# Mutational analysis of a minibinder against integration host factor subunit beta

The site on bacterial integration host factor subunit beta poses a mixed chemical problem: a binder must cover a broad spread of phenylalanine and aliphatic side chains while accommodating the charged residues around them. None of the binders described here has been made or assayed; all structures and binding effects are computed.

Target sequence: MAAVTKRDFVVQISYKLGVKQLVVRDVLDQFLDRVIEALEGGRRIELRNFGVFEVVQRKAKKGRNPKTGEVVPIPPRKAVKFMAGRIMKQKVR

Starting design, a three-helix binder of 64 residues: SNKSPMELFEDLNEAMEDGDEEAVEESAAKYMEKLAEKGEPIGVAMTLLQALIAVRFIRRQRAQ

Predicted complex (target, then binder):
């Protein structure tokens, strides 16, 4: 399997549940949008037994241009951190 | 290739925290393949959802 995509997910759910692909896609898109909006608003996303998503602030740090040796500031940035729940932890063992 | 399930999962989480969309997609695919080999279809679905959330967040950050 070269890649797993949202479309592959939609196709499988549509087939399993007998629901039109367009409907499955729309539900998935709404779910993802609600998750991203909550994260951007500073909220955690907890999915029982799966895990927790939260936004973390990566601190500014100083890098060094390898050609000139000049110290260059790396700005702070937002990233998503995932903390595995019980079922995910079992899968990684 | 020969990475353990734990190592593949750690690669995915590192890619997410790095904000590296391509690395997220690659590591998620490898981890899902490993989980499928172990007969863990729920794990495959969970990993796909994790990757979809990460990619959408990363793309949102790039657009800002």
């Amino acid at each position: 399997m070269a890649a797993v995509t949202k479309r592959d997910f939609v196709v499988q759910i549509s087939y399993k549940l007998g629901v039109k692909q367009l409907v499955v896609r729309d539900v998935l898109d709404q779910f993802l949008d609600r998750v991203i909006e909550a994260l951007e608003g500073g909220r955690r996303i907890e999915l029982r037994n799966f895990g927790v998503f939260e936004v973390v602030q990566r601190k500014a740090k100083k890098g060094r241009n390898p050609k000139t040796g000049e110290v260059v500031p790396i700005p702070p940035r937002k990233a998503v951190k995932f903390m595995a729940g019980r079922i995910m932890k079992q899968k990684v063992r | 290739s020969n990475k353990s399930p734990m190592e593949l999962f750690e690669d995915l989480n590192e890619a997410m925290e790095d904000g590296d969309e391509e690395a997220v997609e690659e590591s998620a695919a490898k981890y899902m393949e490993k989980l499928a080999e172990k007969g863990e279809p729920i794990g495959v679905a969970m990993t796909l959802l994790q990757a979809l959330i990460a990619v959408r967040f990363i793309r949102r950050q790039r657009a800002q």

Residues belong to the binder unless identified as the target's. The starting design is the initial running best, and only mutations described as carried forward are kept.

## Trial 1: Q50Y

Q50, in helix 3, lies against target F53 and F82. Relative to the running best, Q50Y is predicted to make a poorer binder. The variant cannot be placed reliably on the target, possibly because tyrosine is too bulky for this aromatic cluster.

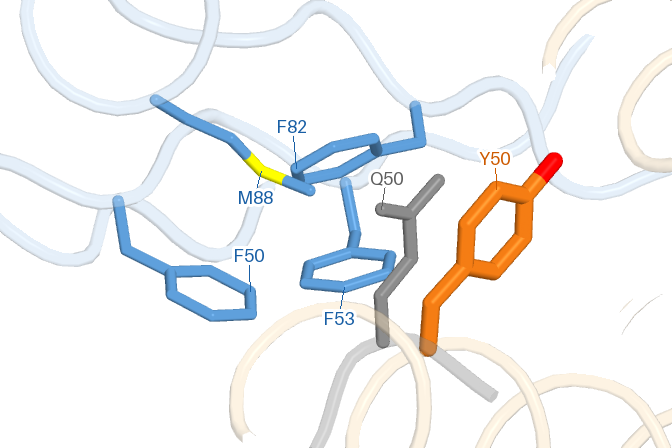
Q50Y beside target F50, F53 and F82, with the old side chain gray, the new one orange and target residues blue. These views use one predicted model apiece and draw its polar contacts as dashes; the description keeps to bonds found in a majority of the models.

## Trial 2: F57D

F57, in helix 3, contacts target I36, V55 and the strand from K78 to V80. The binder carrying F57D shows a large loss of predicted affinity. No dependable binding mode emerges, probably because aspartate removes the ring and brings a charge into a nonpolar pocket.

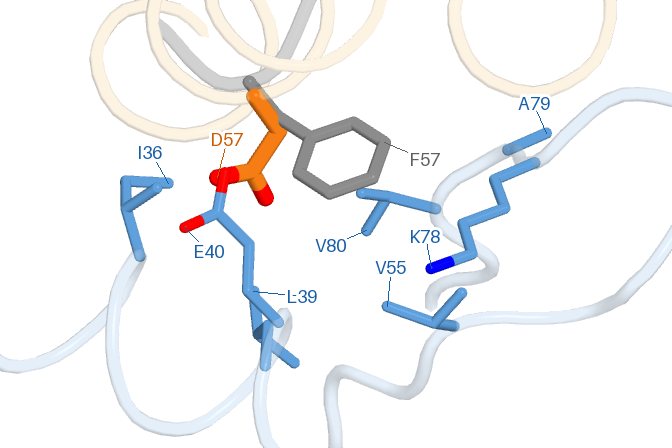
F57D, overlaid on the earlier design's pose, near target I36, V55 and V80.

## Trial 3: K38N/L52M

K38, in helix 2, grazes target R93, while L52, in helix 3, rests on target K6. For K38N/L52M versus the running best, the computed advantage lies heavily with the running best. The variant's placement is uncertain, and neither mutation can be blamed individually.

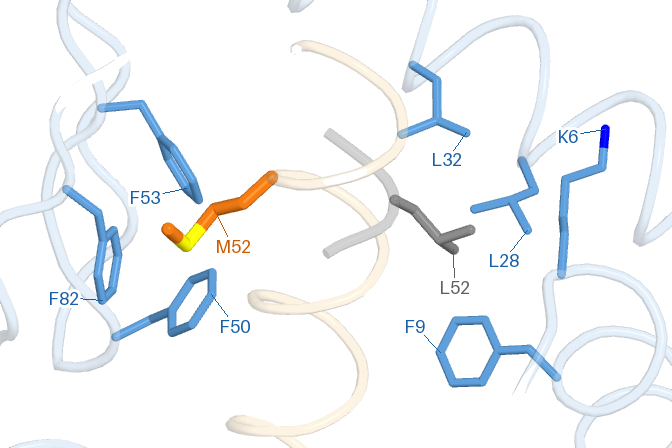
L52M, overlaid on the earlier design's pose, near target K6, F9 and L32.

## Trial 4: N13Q/L48A

N13, in helix 1, brushes target F82, and L48, in helix 3, covers target V4 and F9. N13Q/L48A is predicted to hurt binding. Q13 now packs against target F82 and A48 keeps both partners, but binder F9 loses target A84. These contacts do not identify the mutation responsible.

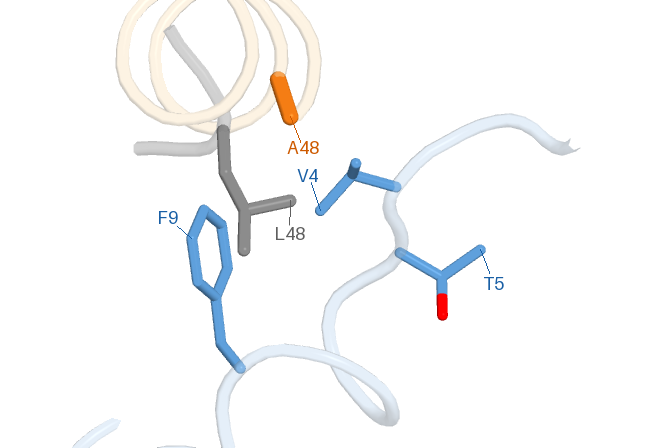
L48A beside target V4, T5 and F9.

## Trial 5: M32F

M32, in helix 2, sits against target V4. Relative to the running best, M32F makes a much poorer binder in the model. No reliable pose is found; a rigid ring may not fit where flexible methionine does.

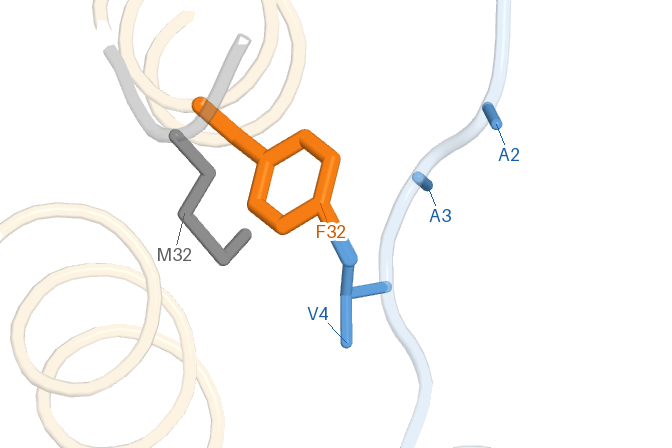
M32F beside target A2, A3 and V4.

## Trial 6: G19A

G19, in the loop after helix 1, has no persistent target contact. The binder carrying G19A shows a large gain in predicted affinity. A19 meets target R77, while A45 gains packing against target F9 and Q61 a hydrogen bond to target E40. The added methyl group plausibly supplies contact surface and stiffens the loop. G19A is carried forward.

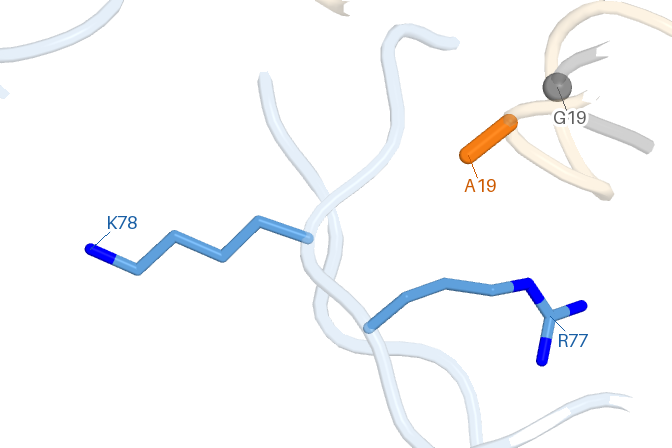
G19A beside target R77 and K78.

## Trial 7: Q50T

Q50T shortens the side chain facing target F53 and F82. In modelled binding, the advantage goes to the running best. T50 retains both rings, but M16 loses them, although F57 gains target E40. Since tyrosine also fares worse, glutamine's reach and slim shape may suit this space.

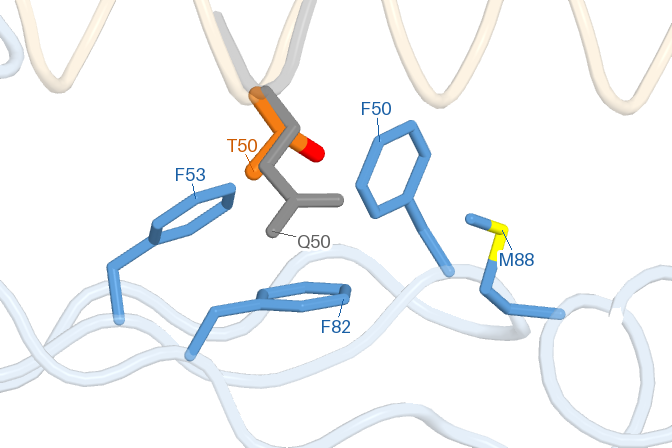
Q50T among target F50, F53, F82 and M88.

## Trial 8: E33H/F57M

E33, in helix 2, touches target M1, and F57 fills the pocket lined by target I36, L39, V55 and K78 to V80. E33H/F57M is expected to hurt binding severely. H33 keeps its contact, whereas M57 gains target E40 but loses target V55, K78 and A79. M16 and R56 also lose contacts. An underfilled pocket would fit the F57D result, but F57M is not isolated here.

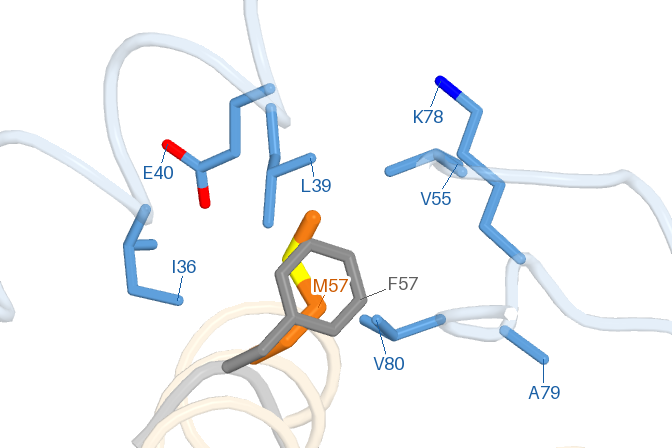
F57M near target I36, L39, V55 and V80.

## Trial 9: E40D

Binder E40, in the loop after helix 2, forms a salt bridge with target K91. Relative to the running best, E40D is predicted to give an equivalent binder. D40 keeps the bridge and packs against the lysine, suggesting that either acid serves. New contacts elsewhere bring no evident benefit.

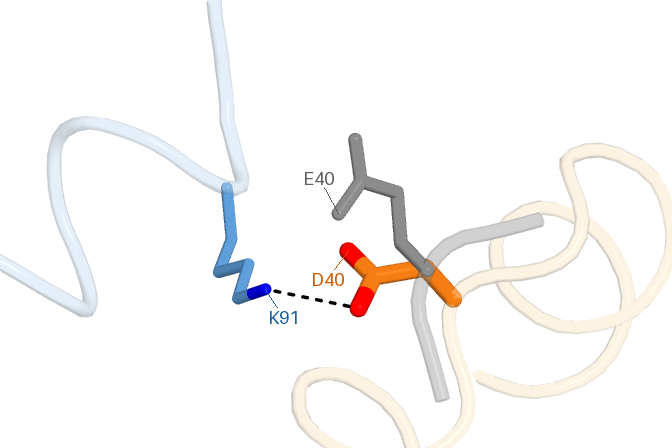
Binder E40D beside target K91.

## Trial 10: L48A

L48 now contacts target V4, T5 and F9. The binder carrying L48A alone shows essentially no change in computed affinity. A48 retains target V4 and F9, so leucine's bulk appears dispensable. This points toward N13Q as the liability in trial 4, although that design lacks G19A.

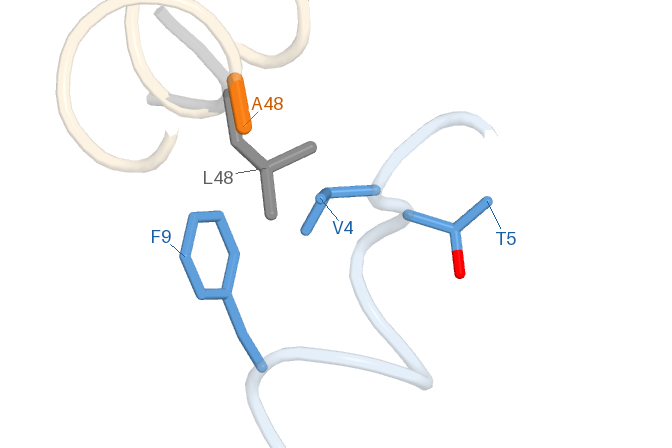
L48A with target V4, T5 and F9.

## Trial 11: M32F

M32F again replaces the methionine against target V4, this time with A19 present. Predicted binding strongly favors the running best. F32 still reaches target V4, but A45 loses target F9, suggesting that the ring disturbs neighboring packing.

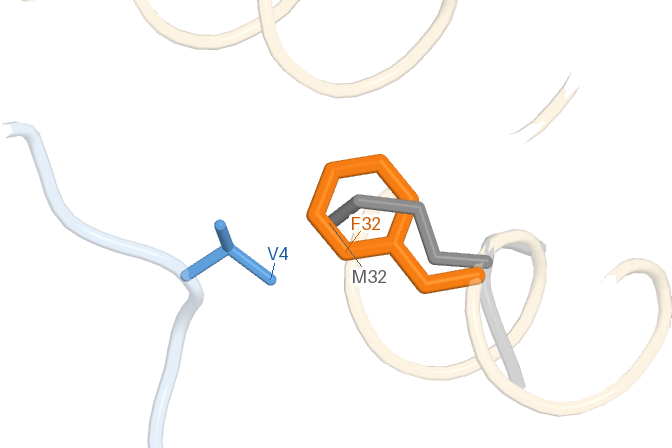
M32F beside target V4.

## Trial 12: M46T

M46, in helix 3, nestles against target F50 and M88. M46T is predicted to weaken binding greatly. T46 keeps both partners, yet M16 loses target F53 and F82, and Q61 loses its hydrogen bond to target E40. The short, branched side chain may shift how the binder sits.

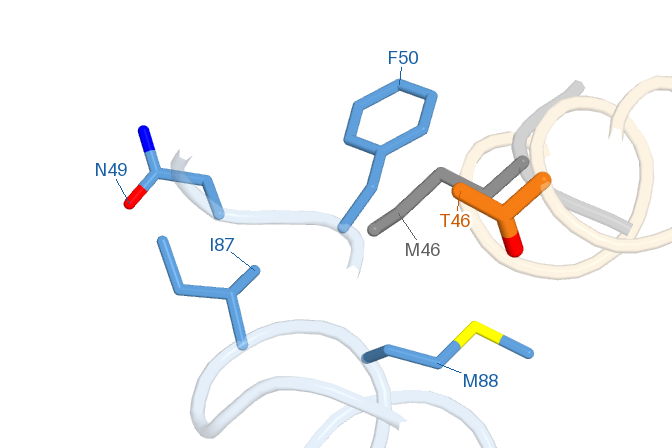
M46T near target F50, I87 and M88.

## Trial 13: L48R

L48R places a charge where leucine touches target V4, T5 and F9. Relative to the running best, it makes a better binder in the model. R48 forms a salt bridge with target D8, hydrogen-bonds to the backbone of target T5 and stays against target F9. These polar contacts probably contribute, with arginine's long stem preserving some packing. L48R is carried forward.

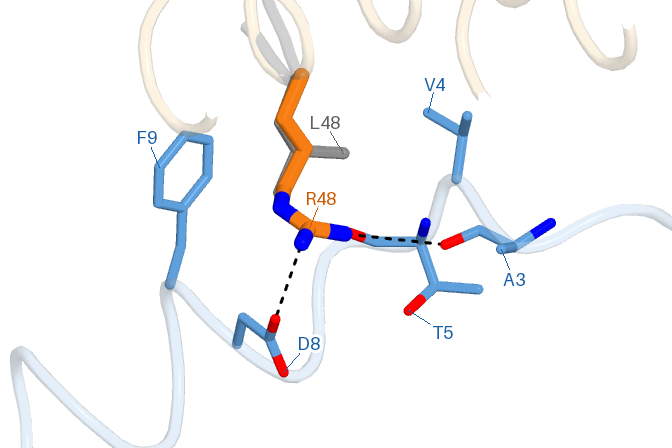
L48R beside target T5, D8 and F9.

## Trial 14: Y31L/R48L

Y31, in helix 2, leans on target V92, while R48 engages target T5, D8 and F9. The binder carrying Y31L/R48L shows a gain in predicted affinity. L31 keeps target V92, P5 now contacts it too, and L48 gives up arginine's polar contacts. The variant differs from the trial 6 design only by Y31L, which therefore accounts for its advantage over that design, perhaps through a closer fit around target V92. Both mutations are carried forward.

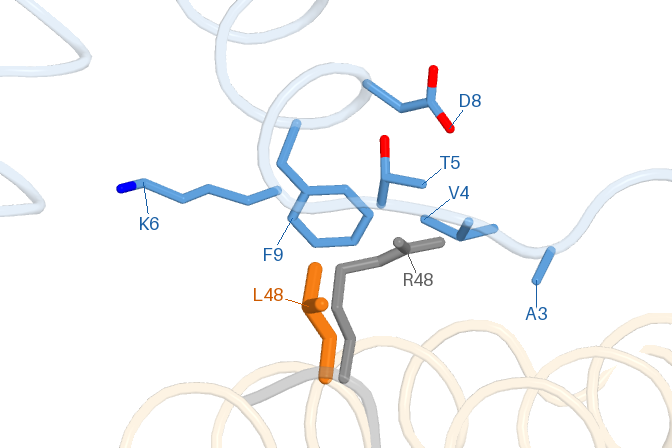
R48L beside target T5, D8 and F9.

## Trial 15: K38R

K38 hydrogen-bonds to the backbone of target R93. K38R versus the running best is a tie in modelled binding. R38 additionally bonds to the backbone of target K91, but competition from water may leave that bond worth little.

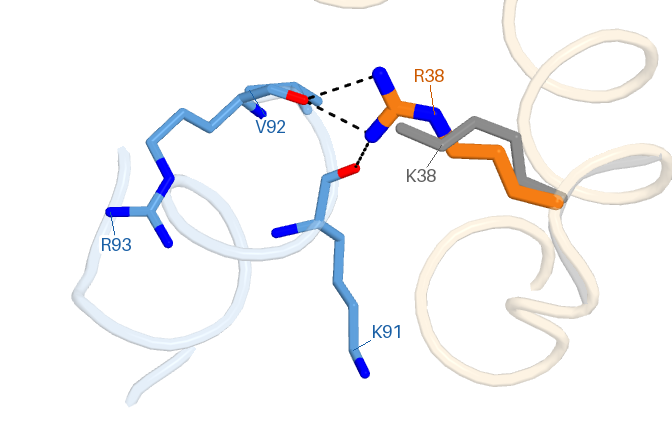
K38R beside target K91, V92 and R93.

## Trial 16: D18E

D18, at the end of helix 1, forms salt bridges with target K61 and R77 and touches target I74. D18E is not expected to change binding appreciably. E18 keeps both bridges and trades the target I74 contact for a backbone hydrogen bond with target R77. Charge seems to matter more than length here.

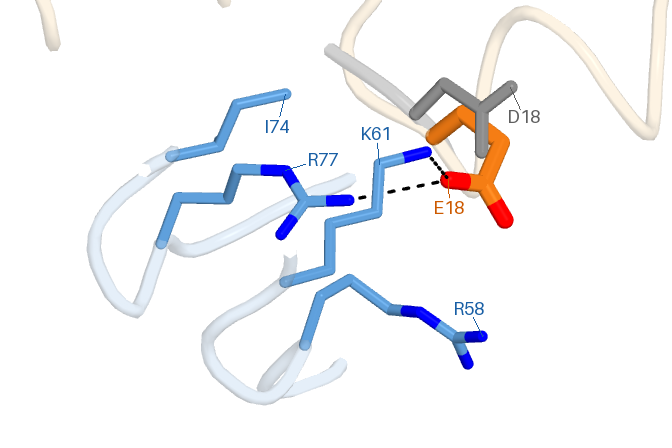
D18E among target R58, K61, I74 and R77.

## Trial 17: A29S/K38R

A29, in helix 2, makes only glancing contact with target A3, and K38 bonds to the backbone of target R93. Relative to the running best, A29S/K38R yields a binder predicted to be equivalent. S29 remains peripheral, probably too much so to matter, and R38 again adds the bond to target K91.

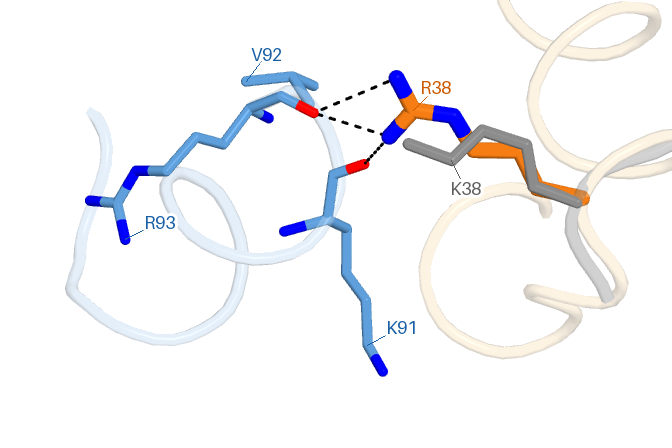
K38R from A29S/K38R, near target K91, V92 and R93.

## Trial 18: L8I/K38R

L8, in helix 1, makes no lasting target contact, whereas K38 reaches target R93. The binder carrying L8I/K38R shows about the same computed affinity as the running best. I8 stays off the interface and R38 bonds to the backbone of target K91 and R93, consistent with both mutations being neutral.

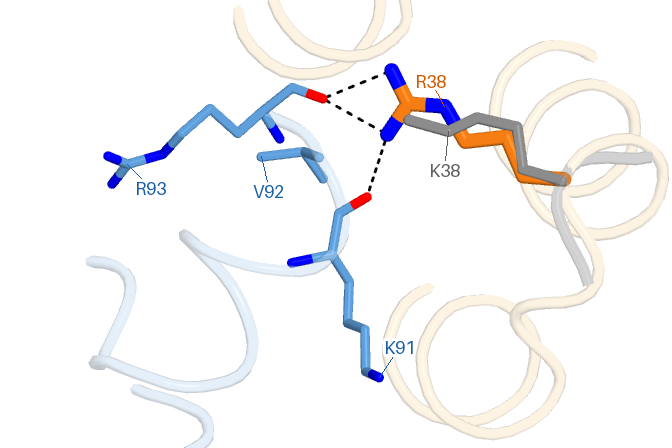
K38R from L8I/K38R, near target K91, V92 and R93.

## Trial 19: M46R

M46 now lies against target F50, I87 and M88. For M46R versus the running best, predicted binding favors the running best by a wide margin. The variant has no well-defined pose, probably because this hydrophobic patch cannot accommodate a buried charge.

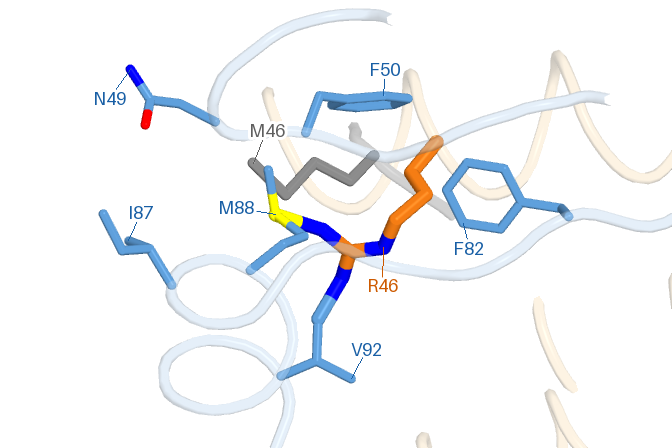
M46R near target F50, I87 and M88.

## What the target wants from a binder

The overall best is the trial 14 design, which carries G19A/Y31L and is predicted to bind far better than the starting design.

Final sequence: SNKSPMELFEDLNEAMEDADEEAVEESAAKLMEKLAEKGEPIGVAMTLLQALIAVRFIRRQRAQ

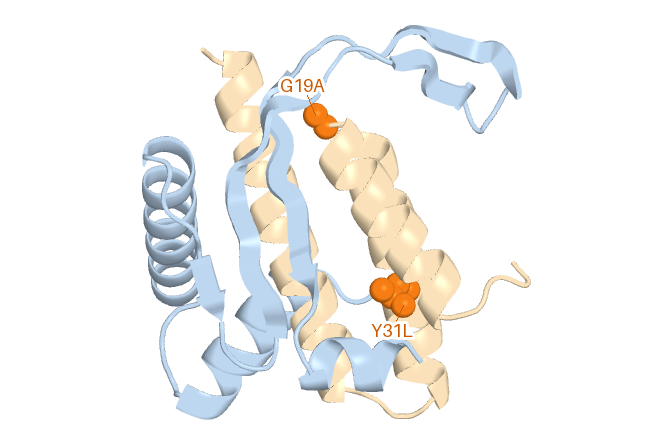
The final complex, with the target pale blue, the binder pale orange and the side chains changed by G19A/Y31L as orange spheres.

The predictions favor a closely fitted face on helix 3: aromatic F57 in the pocket around target I36, V55 and V80; long, nonpolar M46 against target F50 and M88; and slim Q50 against target F53 and F82. Binder F9, M16, L49 and I53 extend the hydrophobic surface, and R56 and R60 pair with target acids, although none of these is varied.

Outside helix 3, the predictions favor alanine over glycine at position 19, leucine over tyrosine at 31, and flexible methionine at 32. Either acid serves at 18 and 40, and either lysine or arginine at 38. Position 48 accepts leucine or alanine; arginine improves predicted binding there but is untried alongside L31.

The predictions disfavor charge in the nonpolar pockets at 46 and 57, threonine at 46 or 50, and aromatic bulk at 32 or 50. Extra polar contacts at the edge of the site do not necessarily improve computed affinity.